The target is a putative quinol monooxygenase from Acidocella sp.

Target sequence: MAQSEQIHVFAILIAQPGKEQILRDALLAMIEPTKKEPGCISYMIHQDQKNPAAFYFFEIYKDQAATDFHMGSPYLAALVDEVGPILTAPPVIAQTKLIGGS

Starting nanobody, numbered sequentially along the chain: QVQLVESGGGLVQTGDSLRLSCAASGRTDSINVMGWFRQAPGKERELVAAINWSGDETYYADFAKGRFTISRDNAKNMLYLRMSSLKPEDTAVYYCAARVLSLRNRRLIVEKYWGQGTQVTVSS

Predicted starting complex, target first:
């Protein structure tokens, strides 16, 4: 297989008790600006079915430069400032390469 | 470590323009976002504008839209703020800021660096 340049990003954010809806609304607002990024291929946000405070991201960027672009965006910085105080812990983020699948 | 030094502040009159500069040094390759904040006497520090350090994406506070322009020159590690149509309410100390987002054990670490500030005073 040719080496893919794509970066698959997984992230986890967990709201403090009573902050679930506030976090949800803030995270959903990221979709519009992120989908306008030239290198963003996919930007999906999921809520855990059993723990409504837990949110999972699956994001795909065309290469590392596109990933760095997203990480440096002012609207991501604003999100982090807004939601940081209502999270149980700093977000978990993993930048990954696809190594297999069907 | 990132060090930030502002310059270009001063006393101007209502309607004037002014350009602020910020020189960044140190680990500038690790910067994700740079921006300008301001703090008027008796008020909290507030964001004025920010720019993606890897591209030209920008963000402006509502009071700055249409009057202020943020820009950068990464070859010189310089951040700029051009302010036009200045008003007395723009009087404040303006701070250059840099944000580094990094991962430690896959947890997001946010580091913020600040300059010393430069005074802008807009008279009637």
């Amino acid at each position: 297989m040719a080496q893919s340049e794509q970066i698959h990003v997984f992230a986890i954010l967990i709201a403090q008790p009573g902050k679930e809806q506030i976090l949800r609304d803030a995270l959903l607002a990221m979709i519009e600006p992120t989908k306008k990024e030239p290198g963003c291929i996919s930007y999906m946000i999921h809520q855990d079915q059993k723990n409504p405070a837990a949110f999972y991201f699956f994001e795909i960027y065309k290469d590392q430069a596109a990933t760095d672009f997203h990480m440096g965006s002012p609207y991501l910085a604003a999100l982090v400032d807004e939601v940081g105080p209502i999270l149980t812990a700093p977000p978990v983020i993993a930048q990954t390469k696809l190594i297999g699948g069907s | 470590q990132v060090q930030l030094v502002e310059s270009g502040g001063g006393l101007v009159q209502t309607g004037d323009s002014l350009r602020l500069s910020c020189a960044a040094s140190g680990r500038t390759d690790s910067i994700n976002v740079m921006g300008w904040f301001r703090q008027a006497p008796g008020k909290e520090r507030e964001l004025v504008a920010a720019i993606n350090w890897s591209g030209d994406e920008t963000y402006y506070a509502d009071f700055a839209k249409g009057r202020f322009t943020i820009s950068r020159d990464n070859a010189k590690n310089m951040l700029y703020l051009r302010m036009s149509s200045l008003k007395p309410e723009d009087t404040a100390v303006y701070y250059c800021a840099a944000r580094v987002l990094s991962l430690r054990n896959r947890r997001l670490i946010v580091e913020k660096y600040w300059g010393q500030g430069t005074q802008v005073t807009v008279s009637s």

All structures here are computed models of the binder with its target, and all binding outcomes are predictions from them, not measurements.

## Step 1: S54A and R99S

The starting nanobody is the first template. Its S54, in CDR2, only grazes target D68. Its R99, in CDR3, forms a salt bridge with target D81, rests on target A77 and hydrogen-bonds to that residue's backbone.

The predicted change in binding is a large decrease, and both mutations are dropped. The variant has no reliable pose. A small, polar serine at 99 may leave the space beside the target helix unfilled, though S54A could also contribute.

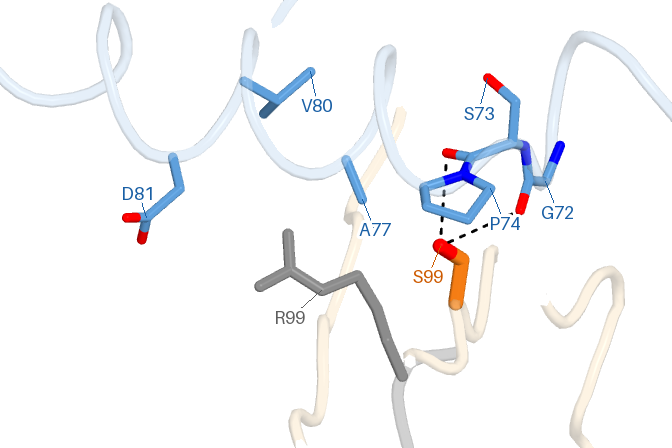
R99S near target A77, V80 and D81, with the old side chain in gray, the new one in orange and target residues in blue. Each close-up shows one of several predicted models, with close polar atoms joined by dashes; only those that persist from model to model count as bonds in the text.

## Step 2: Y59N and L101I

Binder Y59 (CDR2) lies against target P74, and L101 (CDR3) against target M71.

With both mutations in place, affinity is expected to be about unchanged, so the template stays. N59 and I101 keep the same partners. Isoleucine preserves the hydrophobic character at 101, and the proline contact apparently does not need an aromatic ring in this design.

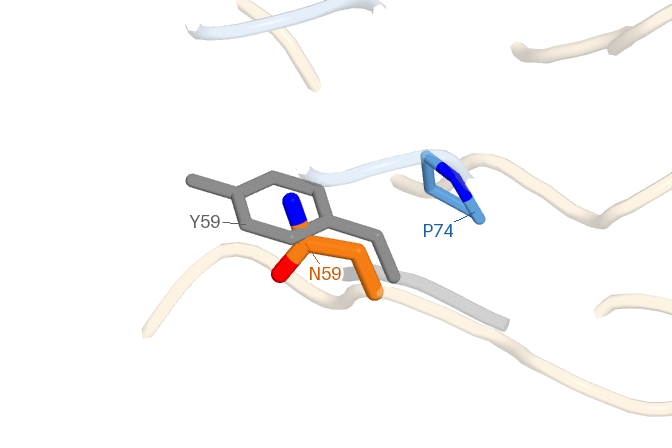
Y59N beside target P74.

## Step 3: T58K and R107S

Binder T58 (CDR2) has no lasting target contact. R107 (CDR3) lies across target P90 and V92 and hydrogen-bonds to the P90 backbone.

This variant is likely a much poorer binder than the template and is set aside. Its placement on the target is uncertain. Serine may offer too little nonpolar surface to cover the proline, but the new charge at 58 is another possible cause.

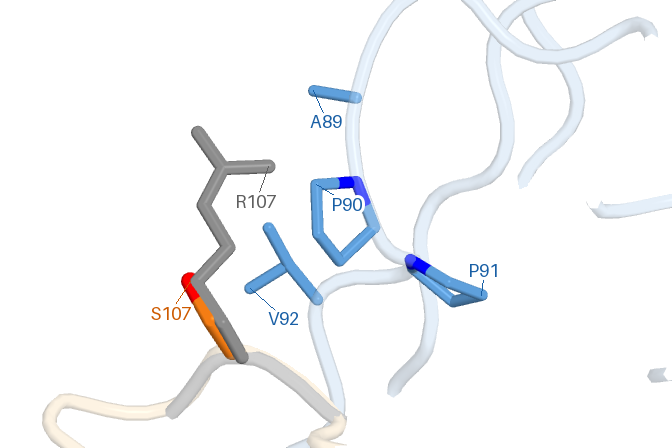
R107S near target A89, P90, P91 and V92.

## Step 4: I51T and E57Y

Both positions are in CDR2. I51 makes no consistent target contact, while E57 sits against target F69, S73, P74 and Y75.

The mutated binder is predicted to grip the target less well, and the template stands. No dependable pose emerges. Tyrosine may be too bulky for the site at 57, or a polar threonine at 51 may weaken the packing that supports the loop.

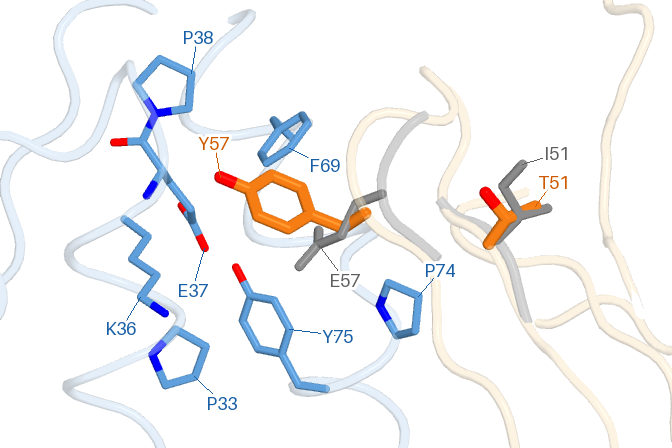
E57Y and I51T laid onto the template's pose, with target residues including F69, P74 and Y75.

## Step 5: S54L and V110K

Binder S54 brushes target D68, and V110 (CDR3) brushes target V80.

The modeled complex seems far more loosely bound, so neither mutation is kept. The pose is unresolved, and such faint contacts explain little. Both swaps do look chemically mismatched, with leucine beside a carboxylate and lysine beside a hydrophobic valine.

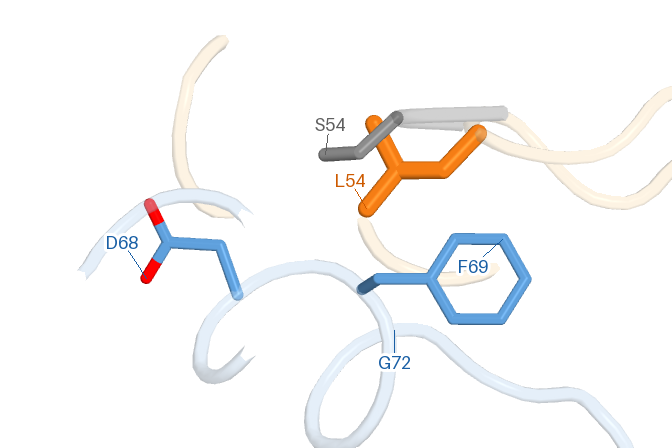
S54L near target D68, F69 and G72.

## Step 6: G55S and Y59K

In CDR2, G55 only skims target F69, and Y59 rests on target P74.

The variant is predicted to bind worse and is discarded. It cannot be placed with confidence. A charged lysine may suit the proline surface poorly, or losing glycine may strain the CDR2 turn.

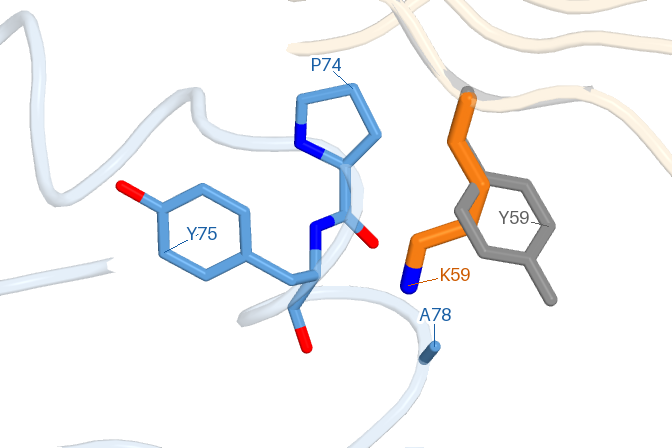
Y59K laid onto the template's pose, near target P74, Y75 and A78.

## Step 7: N52R and E57L

Binder N52 (CDR2) hydrogen-bonds to the backbone of target F69 and touches target G72. E57 lies against target F69, S73, P74 and Y75.

The predicted change in binding is a large increase, and this variant becomes the template. R52 packs against both target F69 and G72 and hydrogen-bonds to their backbones, while L57 keeps the glutamate's partners. Arginine probably suits the exposed carbonyls near the helix end, and leucine puts a hydrophobic group where a charge faced a largely nonpolar patch. Their separate contributions are unknown.

Nearby contacts shift too. Binder V33 moves from target G72 to P74 and A77, binder Y59 reaches target A78, and binder R99 lets go of target A77.

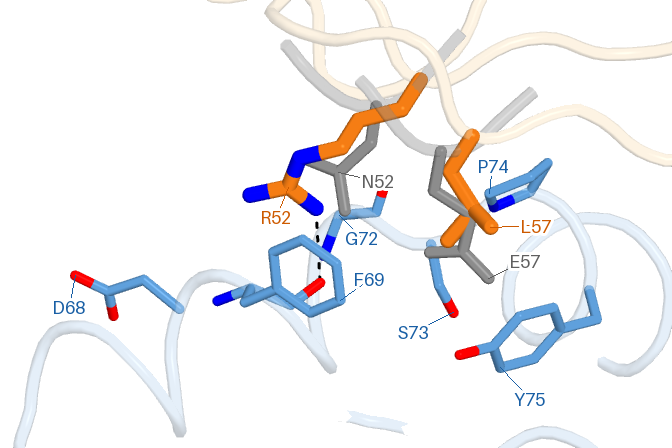
N52R and E57L with target F69, G72, S73, P74 and Y75.

## Step 8: L57V and R106V

Binder L57 covers target F69, S73, P74 and Y75. R106 (CDR3) makes a backbone-to-backbone hydrogen bond with I93 in a target strand.

Once these mutations are in, predicted affinity is much lower, and the template is retained. V57 no longer reaches target S73, and binder R52 stops packing against target G72. V106 keeps the backbone bond and adds contacts with target V92 and A94. Since the lost contacts are in CDR2, the shorter side chain at 57 is the more likely cause.

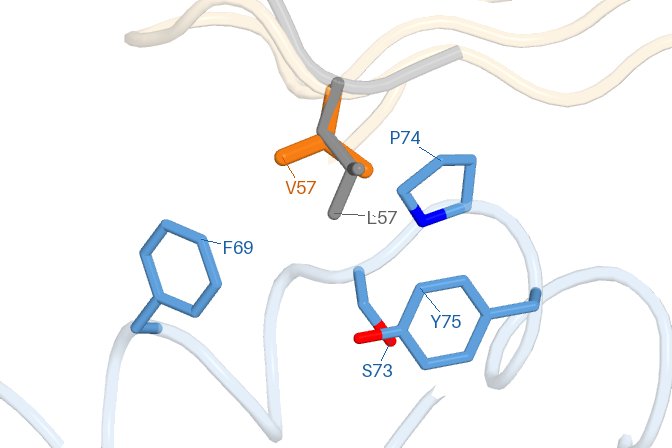
L57V near target F69, S73, P74 and Y75.

## Step 9: L103F and R106K

Both CDR3 residues meet target I93, L103 through side-chain packing and R106 through a backbone hydrogen bond.

This is likely a far weaker binder than the template, which stays. The modeling yields no trustworthy pose. Lysine retains the charge and could keep the backbone bond, so suspicion falls mainly on the larger, rigid ring at 103.

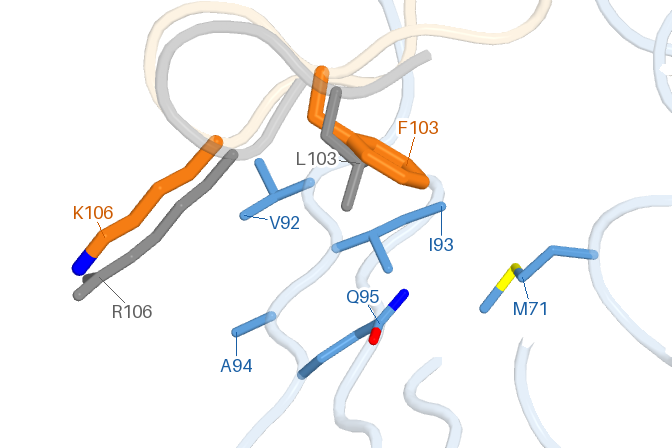
L103F and R106K near target M71, V92, I93, A94 and Q95.

## Step 10: I51K and R52D

Binder I51 lightly touches target P74. R52 lies against target F69 and G72 and hydrogen-bonds to their backbones.

The binder's predicted grip is much worse, and the pair is dropped. No clear binding arrangement is found. Aspartate is short and cannot donate hydrogen bonds to carbonyls, and it may be repelled by nearby target D68. Lysine at 51 could also disturb the loop's packing.

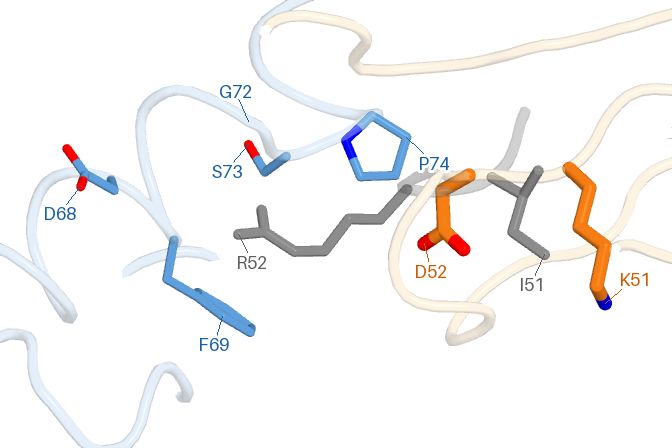
I51K and R52D near target D68, F69, G72 and P74.

## Step 11: T58I and L103P

Binder T58 makes marginal contact with target P74, and L103 rests on target I93.

The complex is predicted to be much more loosely held, leaving the template unchanged. The pose is again uncertain. Proline lacks leucine's reach and may distort CDR3 ahead of its pairing with the target strand, although T58I is not ruled out.

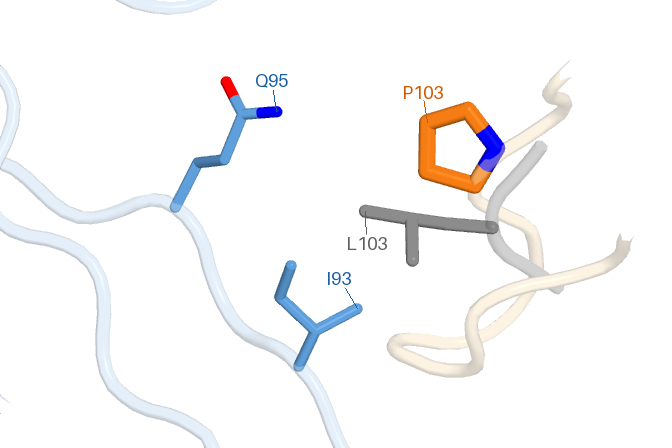
L103P near target I93 and Q95.

## Step 12: I51M and R107V

Binder I51 grazes target P74. R107 covers target P90 and V92 and hydrogen-bonds to the P90 backbone.

The variant probably binds about equally well and is not carried forward. M51 remains peripheral. V107 keeps only the packing on target P90, while binder L103 picks up target M71 and binder R106 picks up target A94. Nonpolar cover of the proline may matter more than arginine's hydrogen bond, or the new contacts may compensate.

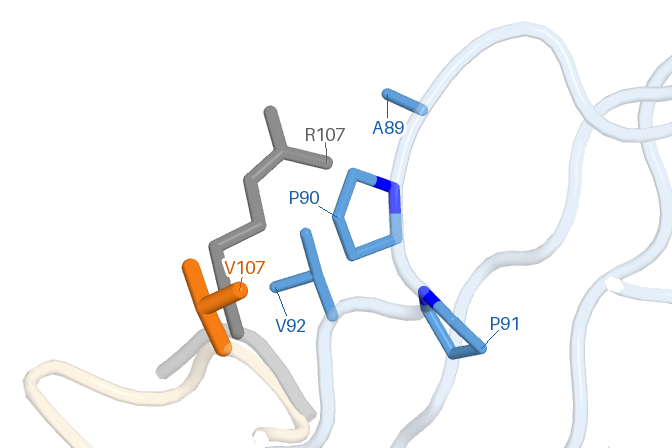
R107V near target A89, P90, P91 and V92.

## Step 13: Y59V and L103Y

In the current template, Y59 spans target P74, Y75 and A78, and L103 sits on target I93.

The predicted change is a large loss of binding, so neither mutation stays. No pose can be assigned reliably. Valine may be too short to span the helix surface, and tyrosine at 103 may crowd the site, as suspected for phenylalanine.

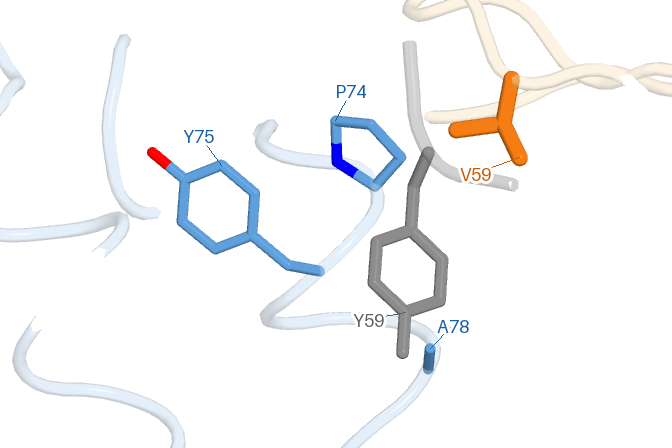
Y59V near target P74, Y75 and A78.

## Step 14: Y59D and R99Y

Binder Y59 packs against target P74, Y75 and A78, while R99 holds a salt bridge with target D81.

With these mutations, affinity is expected to be far lower, and the template stands. D59 only grazes target P74 and Y75, and binder R52 loses its hydrogen bond to target G72. Y99 trades the salt bridge for packing on target A77 and D81. Binder L101, I109 and K112 gain packing on target A77, P90 and D81, respectively. These additions apparently cannot offset the weakened CDR2 contacts, plausibly caused by a short, charged residue facing a nonpolar surface.

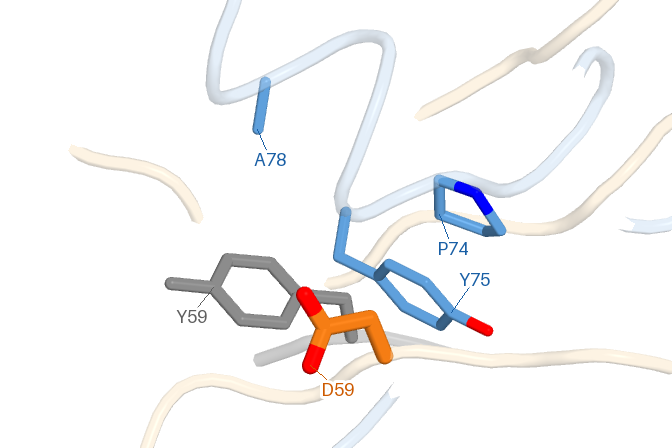
Y59D near target P74, Y75 and A78.

## Step 15: R52N and R106G

Binder R52 packs and hydrogen-bonds at target F69 and G72, and the R106 backbone pairs with target I93.

The result is likely a much poorer binder, and it is set aside. N52 makes only faint contact with target F69, G72 and P74, although binder V33 regains target G72. G106 keeps the backbone bond. Even with L57 present, asparagine seems unable to replace arginine, though glycine's flexibility may add to the loss.

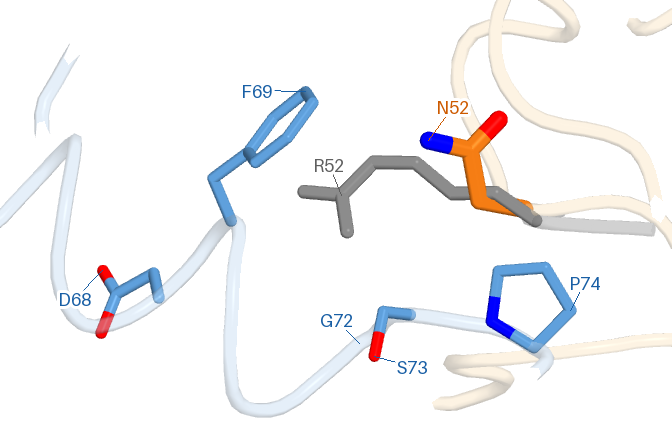
R52N near target F69, G72 and P74.

## Step 16: N32H and R106N

Binder N32 (CDR1) just brushes target G72, and R106 has its backbone hydrogen bond with target I93.

This binder is predicted to grip the target better and becomes the template. H32 packs against target G72, where the absence of a side chain may leave room for a flat ring. N106 keeps the backbone bond and touches target A94. Valine made that contact too in step 8, so it is no guarantee of improvement, and either mutation could account for the gain.

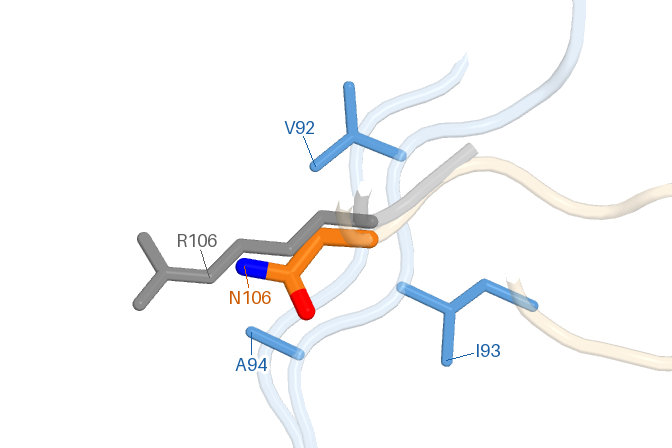
R106N beside target V92, I93 and A94.

## Step 17: R99I and V100R

In CDR3, R99 forms its salt bridge with target D81, and V100 has no persistent target contact.

The modeled complex seems more tightly bound, and both mutations are kept. I99 gives up the salt bridge and packs against target A77, while R100 still has no stable partner. Binder framework residues F37 and L47 now meet target D81 and A78, respectively. Binder L101 reaches target L76, and H32 leaves target G72.

A compact hydrophobic residue at 99 may let the helix settle closer to the framework, and binder K112 still pairs with target D81. An indirect contribution from V100R remains possible.

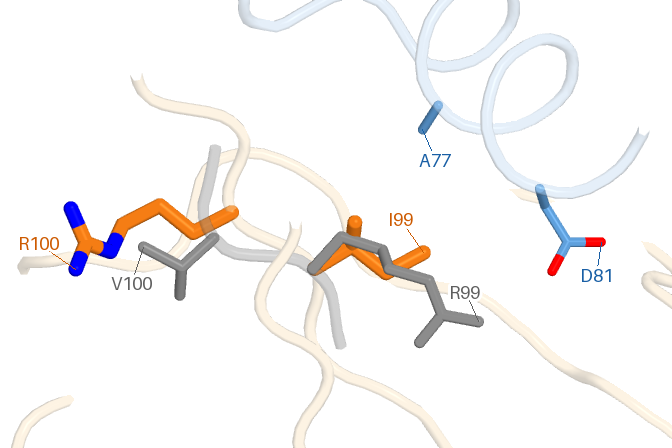
R99I and V100R with target A77 and D81.

## What the predictions favor

The best design carries N32H, N52R, E57L, R99I, V100R and R106N. It has a confidently modeled interface and is predicted to bind far better than the starting nanobody.

Final sequence: QVQLVESGGGLVQTGDSLRLSCAASGRTDSIHVMGWFRQAPGKERELVAAIRWSGDLTYYADFAKGRFTISRDNAKNMLYLRMSSLKPEDTAVYYCAAIRLSLRNNRLIVEKYWGQGTQVTVSS

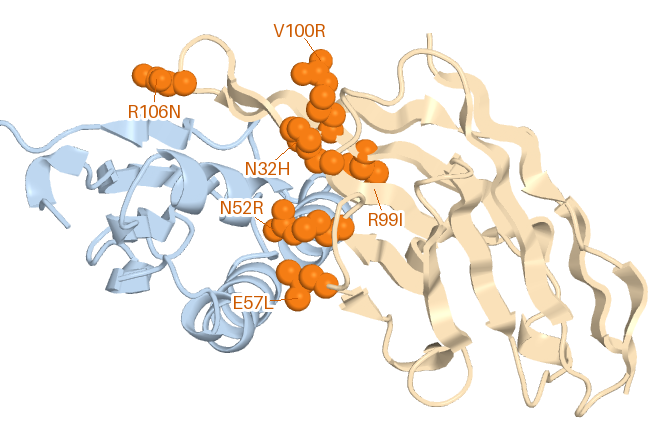
The whole final complex, with the target in pale blue, the binder in pale orange and side chains that differ from the start as orange spheres.

On the target's helical surface, the predictions favor a long hydrogen-bond donor, binder R52, at the backbone of target F69 and G72. They also favor nonpolar cover of target F69, P74, Y75, A77 and A78, supplied by binder V33, L47, A50, L57, Y59 and I99. Leucine appears to be a good size at 57, and isoleucine at 99. Target D81 keeps a charged partner in binder K112.

At the target's strand and the loop before it, the favored designs pair the backbones of binder 106 and 108 with target I93 and P91, respectively. Binder L103 and L108 pack around target I93, and position 107 covers target P90 with arginine or valine.

The predictions argue against short side chains at binder 52, valine or tyrosine at 57, charges or valine at 59, aromatics or proline at 103, serine or tyrosine at 99, and serine at 107. Each was tried alongside another mutation, so these cautions are inferences from pairs.